# Variants of a minibinder against a DUF4259 protein

The target is a bacterial DUF4259 domain-containing protein.

Target sequence: MGDWGNNPWDNDAAADWFHRFWSDTDKSNFEFLISEINNFNPDTDRYDAVRAACYILQTLGIPHVWPVKHLDILKETLEKALLILTNMINPPNDKWLFLEDCDDEMLHAISEQITAIKLRLEELA

Starting binder sequence: NEEGESEEEIEKEEELEKKQEKLREAFIKELKKIIELQIALGRRGKNPGKKDKTKEHDKKEINRLYSEPEKLLREFKELLRQ

Predicted structure:
């Protein structure tokens, strides 16, 4: 009973992740986002949470919006996000079998995120 | 000090950076509103909502709210071009 749709915000894990991201207590929310993506471990981490992180990245991952202090890692973060989302759809091994019983609507939702991340990468080129 | 115009240029750059930071903050704030509304609407869908009209109003509100981030993004691009 922890999800209600296939969008990156349609579950309790994503909602918890967004709540943490919007917390301004230590002003390190972009470091939190970057770490979620660049340090993602398919053995231990939640695919719902990293999908939420990827949604923020696909939306804010534009050089004139992204924090200046993190511009040097923006492309790498986008590339890692693309790899993570692609591995969800085409698992290279059993560690990536997050979507075993999902339907085509979930695959489509993740593919839309992949398309948005690719657009951000093309805009950097 | 050989760069009197350099000091004026530094002050203009600082003013532009402050404008850029305010636009970034506004953009992030609008995105937060949209995401929070999307989550709230999804959770209401788990409870038997009585009317499709409620969902249609919420879709219109989301679409209206999204126009503000687009506008802010255009302002970013214009500011950086200067």
């Amino acid at each position: 009973m922890g999800d209600w749709g296939n969008n990156p915000w349609d579950n309790d894990a994503a909602a918890d992740w967004f709540h943490r991201f919007w917390s301004d207590t230590d002003k390190s929310n972009f470091e939190f986002l970057i770490s979620e993506i660049n340090n993602f471990n398919p053995d231990t981490d939640r695919y719902d949470a990293v999908r939420a992180a990827c949604y923020i990245l696909q939306t804010l991952g534009i050089p004139h919006v992204w924090p200046v202090k993190h511009l040097d890692i923006l492309k790498e973060t986008l590339e890692k996000a693309l790899l993570i989302l692609t591995n969800m759809i085409n698992p290279p091994n059993d560690k990536w079998l997050f979507l075993e019983d999902c339907d085509d609507e979930m695959l489509h939702a993740i593919s839309e995120q992949i398309t948005a991340i690719k657009l951000r990468l093309e805009e950097l080129a | 000090n050989e760069e009197g115009e350099s000091e004026e240029e530094i002050e203009k750059e600082e003013e532009l950076e402050k404008k850029q930071e305010k636009l970034r903050e506004a953009f992030i704030k609008e995105l937060k509103k949209i995401i929070e509304l999307q989550i709230a609407l999804g959770r209401r869908g788990k409870n038997p909502g009585k009317k499709d009209k409620t969902k249609e109003h919420d879709k219109k509100e989301i679409n209206r709210l999204y126009s503000e981030p687009e506008k802010l993004l255009r302002e970013f691009k214009e500011l950086l071009r200067q």

Every structure and outcome here is computed, so each verdict rests on a prediction and not on an assay.

## Along the binder's first helix

We begin with Ile28→Met. In the starting design, our baseline, the binder's Ile28 rests against the target's Trp22, Phe30 and Leu60. Predicted binding is essentially unchanged, and the baseline stays. Methionine keeps Phe30 and Leu60 and trades Trp22 for Phe21, while the binder's Tyr66 gains a hydrogen bond to the target's Tyr55. One hydrophobic arrangement seems about as good as the other here.

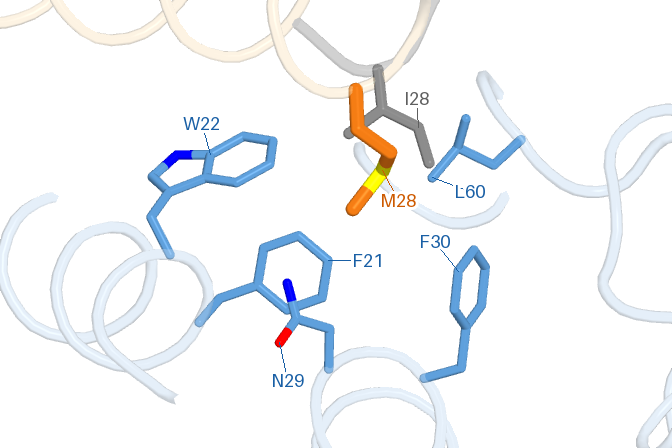
Ile28→Met beside target Phe21, Trp22, Phe30 and Leu60, with the old side chain in gray, the new one in orange and the target's residues in blue. The close-ups each come from a single predicted structure, whose polar contacts are dashed; some don't hold up in repeat predictions, and the text doesn't count them.

Further along the helix comes Ile39→Thr, where isoleucine touches the target's Trp4, Trp9 and Ala15. The modelled interaction gets weaker. The variant has no reliable placement, so we cannot read its contacts, but a smaller side chain bearing a hydroxyl probably suits this nonpolar patch poorly.

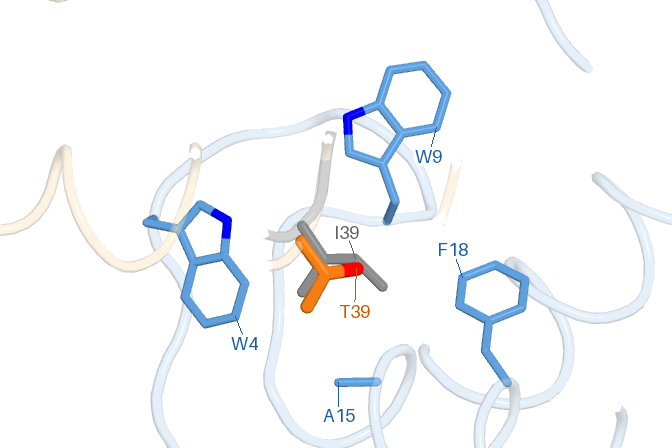
Ile39→Thr with target Trp4, Trp9, Ala15 and Phe18.

Now take Ile28→Ala, again replacing the side chain that meets the target's Trp22, Phe30 and Leu60. Predicted binding is reduced. Alanine only grazes Trp22 and Leu60, and a new salt bridge from the binder's Lys46 to the target's Asp12 does not make up the difference. A lone methyl group is probably too small to fill the space.

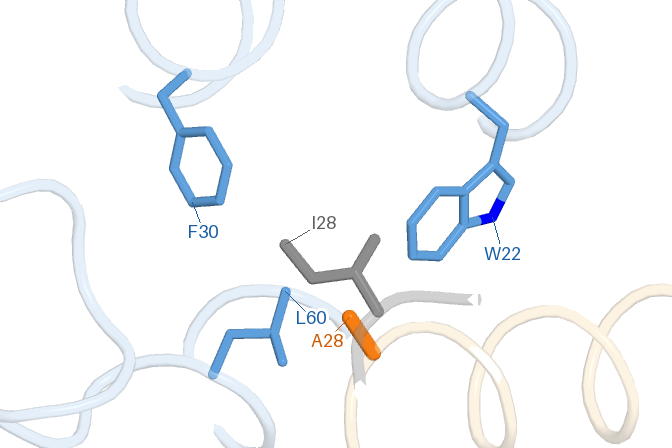
Ile28→Ala with target Trp22, Phe30 and Leu60.

With Lys32→Tyr, we replace a lysine that lies against the target's Trp22. This variant is far inferior by the score, and its position on the target becomes uncertain. A flexible lysine can drape along a tryptophan ring, whereas the broad, rigid tyrosine may not fit there.

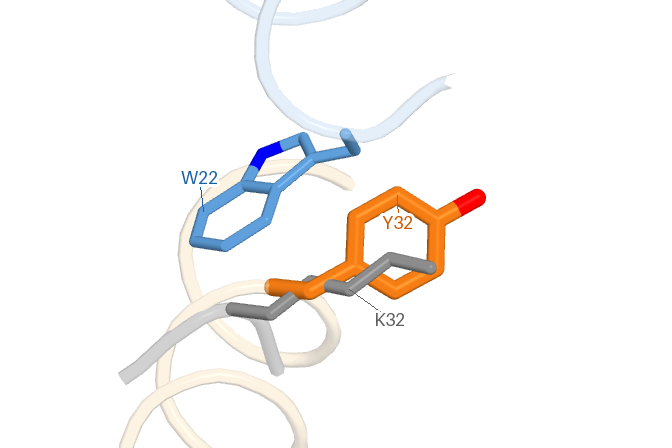
Lys32→Tyr next to target Trp22.

What about Gly42→Leu? The glycine makes only glancing contact with the target's Trp4. The modelled interaction gets much weaker, and no dependable complex emerges. Glycine has no side chain, so its value may lie in letting the helix come close to the target.

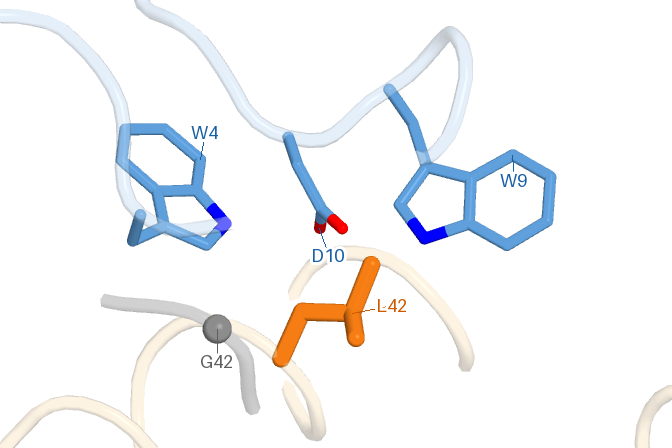
Gly42→Leu, laid onto the earlier design's pose, with target Trp4, Trp9 and Asp10.

Gly42→Lys puts a long, positively charged chain at that same spot beside the target's Trp4. Predicted binding is sharply reduced, again without a trustworthy placement. Since a charged residue fares as poorly as a greasy one, lack of room is the likelier problem.

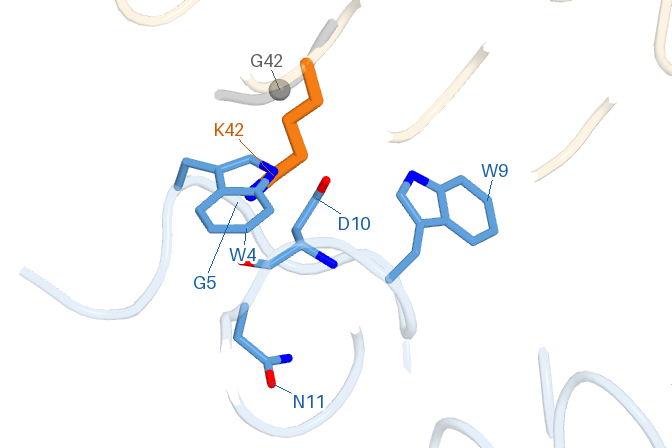
Gly42→Lys, laid onto the earlier design's pose, with target Trp4, Gly5, Trp9, Asp10 and Asn11.

Ile39→Met returns us to the isoleucine among the target's Trp4, Trp9 and Ala15. The score rates it about level with the baseline, which we keep. Methionine holds Trp9 and Ala15 but lets go of Trp4. Set beside the threonine result, this suggests that nonpolar bulk matters more here than exact shape.

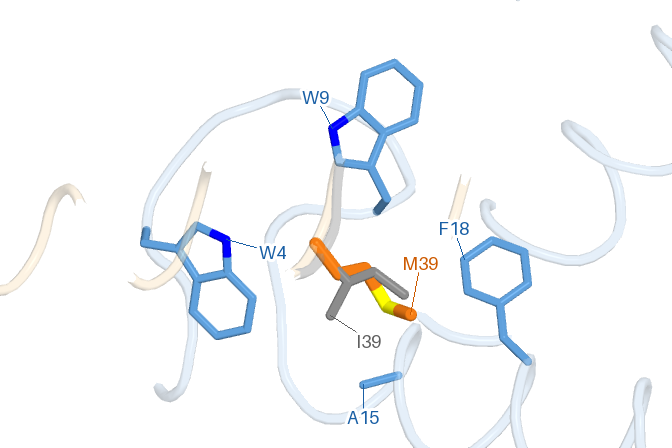
Ile39→Met with target Trp4, Trp9, Ala15 and Phe18.

In Phe27→Met, the outgoing ring sits on the target's Leu60. The modelled interaction holds roughly steady, and the edit is not adopted. Methionine reaches both Leu60 and Val65, while the binder's Phe76 loses Val65 and its Glu21 gains a salt bridge to the target's Lys27. These shifts may cancel out, and an aromatic ring seems optional here.

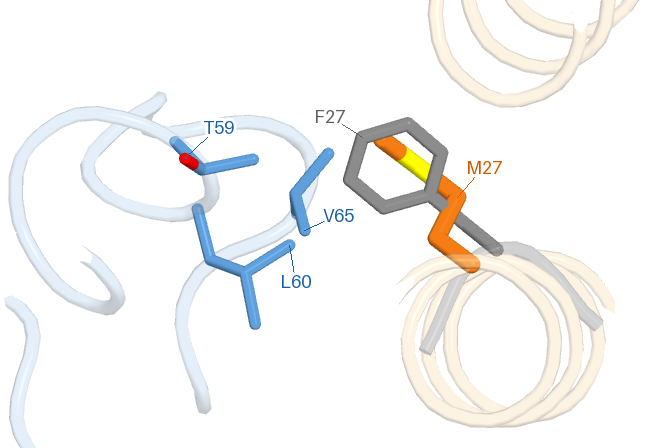
Phe27→Met with target Thr59, Leu60 and Val65.

Gly42→Phe offers an aromatic ring where glycine just brushes the target's Trp4. Predicted binding is greatly reduced, and the binder finds no well-defined position. Aliphatic, charged and aromatic replacements all behave alike, which fits a gap too tight for a large side chain.

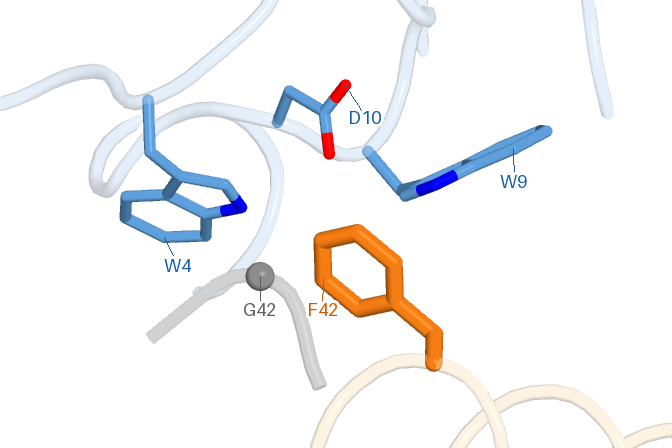
Gly42→Phe, laid onto the earlier design's pose, with target Trp4, Trp9 and Asp10.

Next is Ile35→Arg. This isoleucine nestles among the target's Phe18, Trp22 and Tyr55. By the score, the variant is far inferior, and it cannot be placed with confidence. Arginine probably forces a long chain and a water-seeking charge into a site better suited to a compact hydrophobic group.

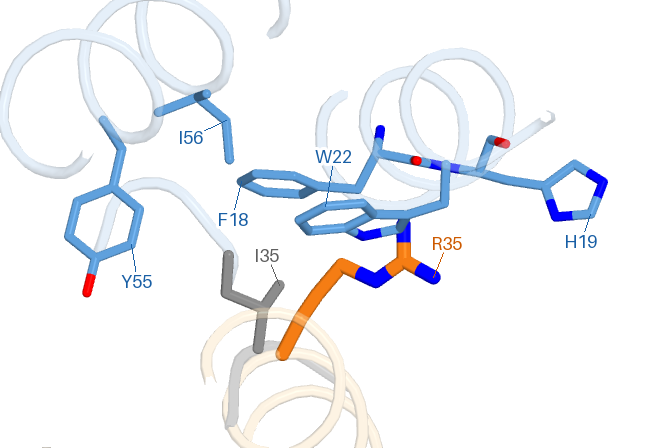
Ile35→Arg, laid onto the earlier design's pose, with target Phe18, His19, Trp22, Tyr55 and Ile56.

One helical turn back is Leu31→Phe, at a leucine whose only target contact is Thr59. Predicted binding is greatly improved, and this variant becomes the baseline. The ring keeps Thr59 and adds Tyr55, Ile56 and Leu60, suggesting that it fills a pocket leucine leaves partly empty.

Its neighbors adjust too. The binder's Gln38 gains a hydrogen bond to the target's Tyr55, and the binder's Arg24 moves its hydrogen bond from the backbone of Val65 to that of His64. The binder's Ile28 exchanges the target's Phe30 for Val65.

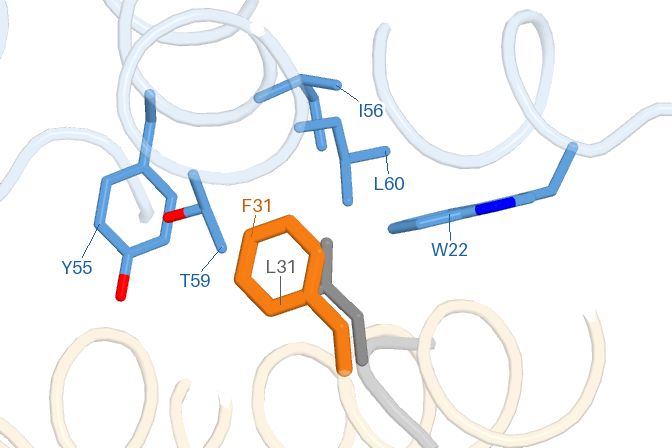
Leu31→Phe with target Trp22, Tyr55, Ile56, Thr59 and Leu60.

## The binder's second helix

With Phe31 in place, we try Phe76→Met. The phenylalanine lies against Ile62, His64 and Val65 in a target loop. The modelled interaction gets weaker. Methionine retains His64 and Val65 but misses Ile62. The binder also loses Gln38's hydrogen bond and a salt bridge from its Glu70 to the target's Arg120, although its Lys77 gains contact with His64 and escapes the like charge of Arg120. The ring's breadth may help seat the helix on this loop.

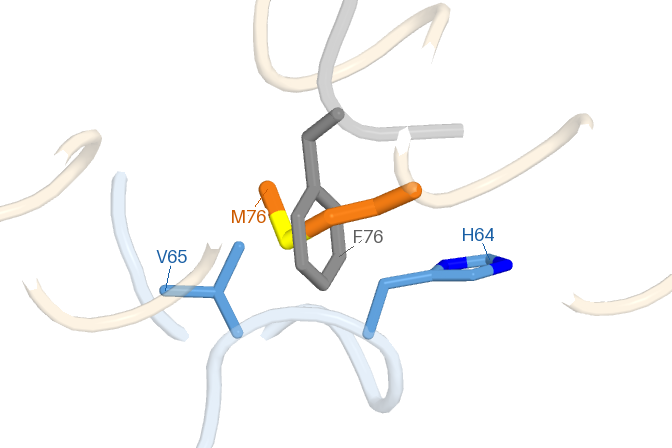
Phe76→Met, with the old binder laid onto the new pose, beside target His64 and Val65.

Tyr66→Arg replaces a ring that touches the target's Asn7, Trp9 and Glu112. The variant is superior by the score, so the baseline now carries Leu31→Phe/Tyr66→Arg. Yet arginine keeps only Trp9, and the contacts do not explain the gain. Its positive charge might suit the acidic neighborhood, but no salt bridge to Glu112 appears.

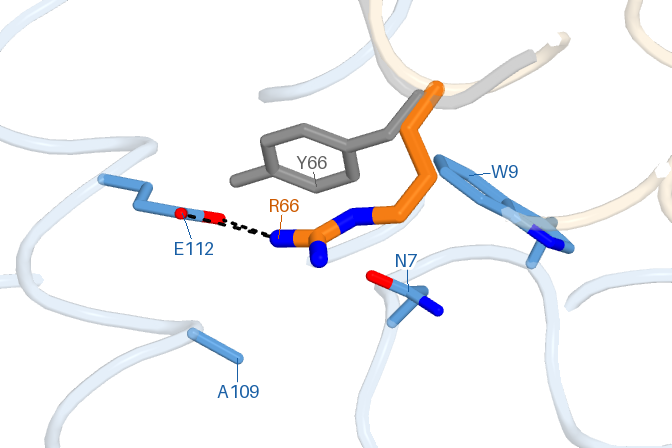
Tyr66→Arg with target Asn7, Trp9, Ala109 and Glu112.

## Around the target's Trp22 and His64

We revisit Ile28→Met on this baseline, where the isoleucine touches the target's Trp22 and Val65. This time predicted binding is sharply reduced. Methionine meets Phe21, Trp22, Phe30 and Leu60 but gives up Val65. Elsewhere, the binder's Arg24 loses its packing against Val65, its Phe76 loses Ile62, and its Gln38 no longer hydrogen-bonds to Tyr55.

The same edit is neutral in the starting design, so context matters. With Phe31 one turn away, the longer methionine may unsettle the fit, although this baseline also differs at position 66.

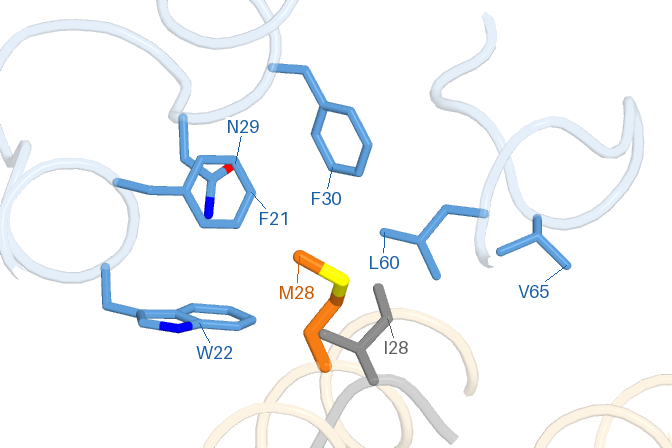
Ile28→Met with target Phe21, Trp22, Phe30, Leu60 and Val65.

Lys32→His places a small ring where lysine leans on the target's Trp22. The modelled interaction gets much weaker. Histidine still touches Trp22, but the binder's Gln38 loses its hydrogen bond to Tyr55. The contacts only partly account for so large a drop. With tyrosine also faring poorly, lysine's flexibility or charge may be what counts.

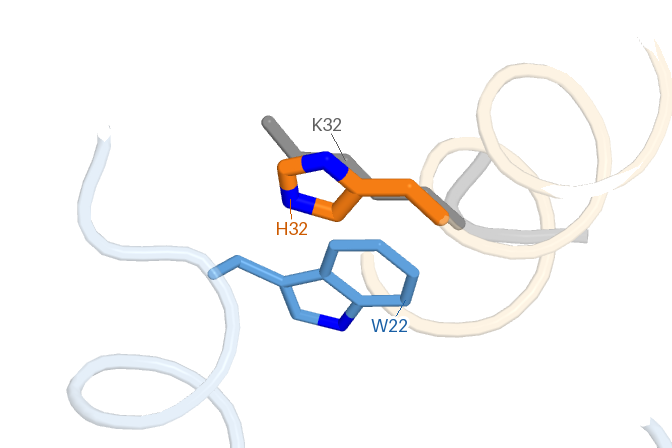
Lys32→His next to target Trp22.

Near the end of the second helix, Leu80→Ser swaps out a leucine resting on the target's His64. The result is far inferior by the score. Serine still touches His64, and the binder's Arg24 gains a hydrogen bond to the backbone of Val65. However, the binder's Phe27 and Ile28 both lose Val65, and Gln38's hydrogen bond disappears. Leucine's bulk plausibly steadies both helices against this loop.

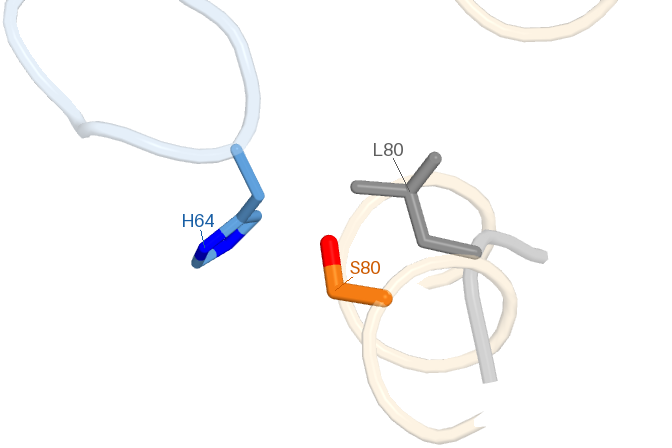
Leu80→Ser, with the old binder laid onto the new pose, beside target His64.

## Beside the target's Trp4 and Asp12

Back on the first helix, consider Arg43→Leu. The arginine lies along the target's Trp4 and forms a salt bridge with Asp12. Predicted binding is greatly reduced. Leucine preserves the Trp4 contact but has no charge to offer Asp12, so the missing salt bridge is the likely cause.

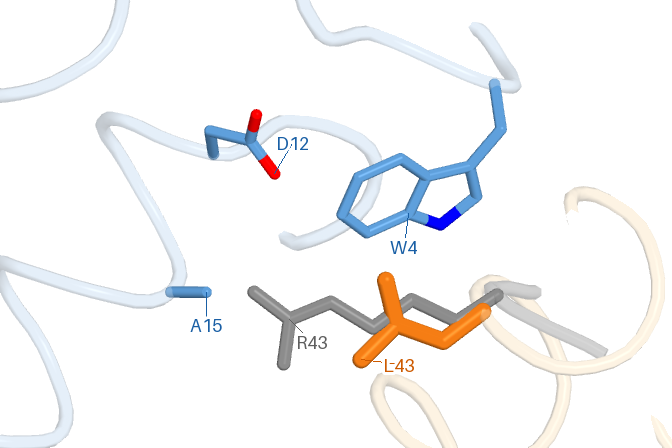
Arg43→Leu with target Trp4, Asp12 and Ala15.

Arg43→Ile tests a differently branched side chain in place of that same partner of the target's Trp4 and Asp12. The modelled interaction gets far weaker. Again Trp4 is kept and the salt bridge is lost. On the binder's second helix, Arg66 loses Trp9, Glu70 loses Arg120, and Phe76 loses Ile62 as Leu73 picks it up. Both replacements suggest that hydrophobic contact alone cannot do arginine's job.

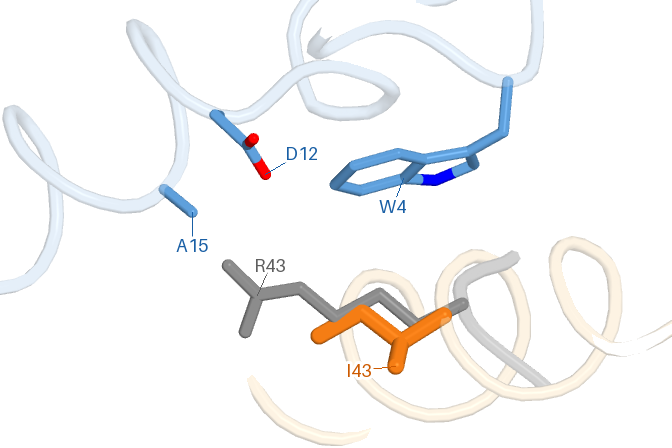
Arg43→Ile with target Trp4, Asp12 and Ala15.

## The interface as a whole

The best design is Leu31→Phe/Tyr66→Arg. Its predicted binding is greatly improved over the start, and its interface is modelled with confidence.

Final binder sequence: NEEGESEEEIEKEEELEKKQEKLREAFIKEFKKIIELQIALGRRGKNPGKKDKTKEHDKKEINRLRSEPEKLLREFKELLRQ

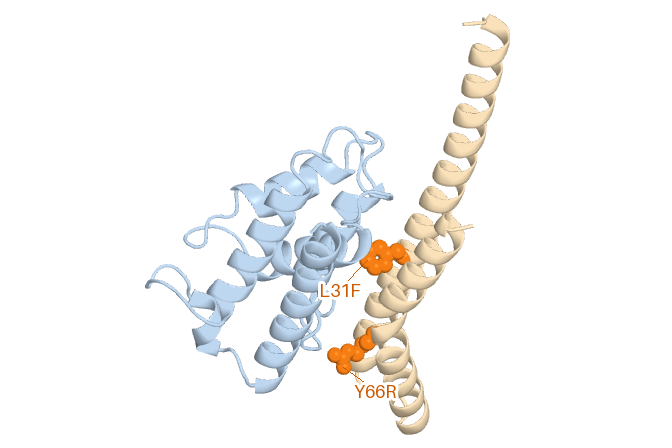
The whole final complex, with the target in pale blue, the binder in pale orange and the side chains that differ from the start as orange spheres.

So what does this target want? The predictions favor a hydrophobic stripe along the binder's first helix. At its center, Phe31 reaches the target's Trp22, Tyr55, Ile56, Thr59 and Leu60. Isoleucines at binder positions 28, 35 and 39 flank it, with alanine, arginine and threonine disfavored at those respective sites. Methionine is tolerated at 27, 28 and 39 in the starting design, but is costly at 28 once Phe31 and Arg66 are present.

On the second helix, the predictions prefer the bulk of Phe76 and Leu80 against the target loop around His64, and arginine over tyrosine at 66. Among polar contacts, they favor the binder's Arg43 paired with the target's Asp12. The hydrogen bond from the binder's Gln38 to the target's Tyr55 arrives with Phe31 and vanishes in several lower-ranked variants, though no edit tests it directly.

Finally, the predictions favor keeping the binder's Gly42 and Lys32. Avoid large side chains at 42, tyrosine or histidine at 32, and a purely hydrophobic residue at 43.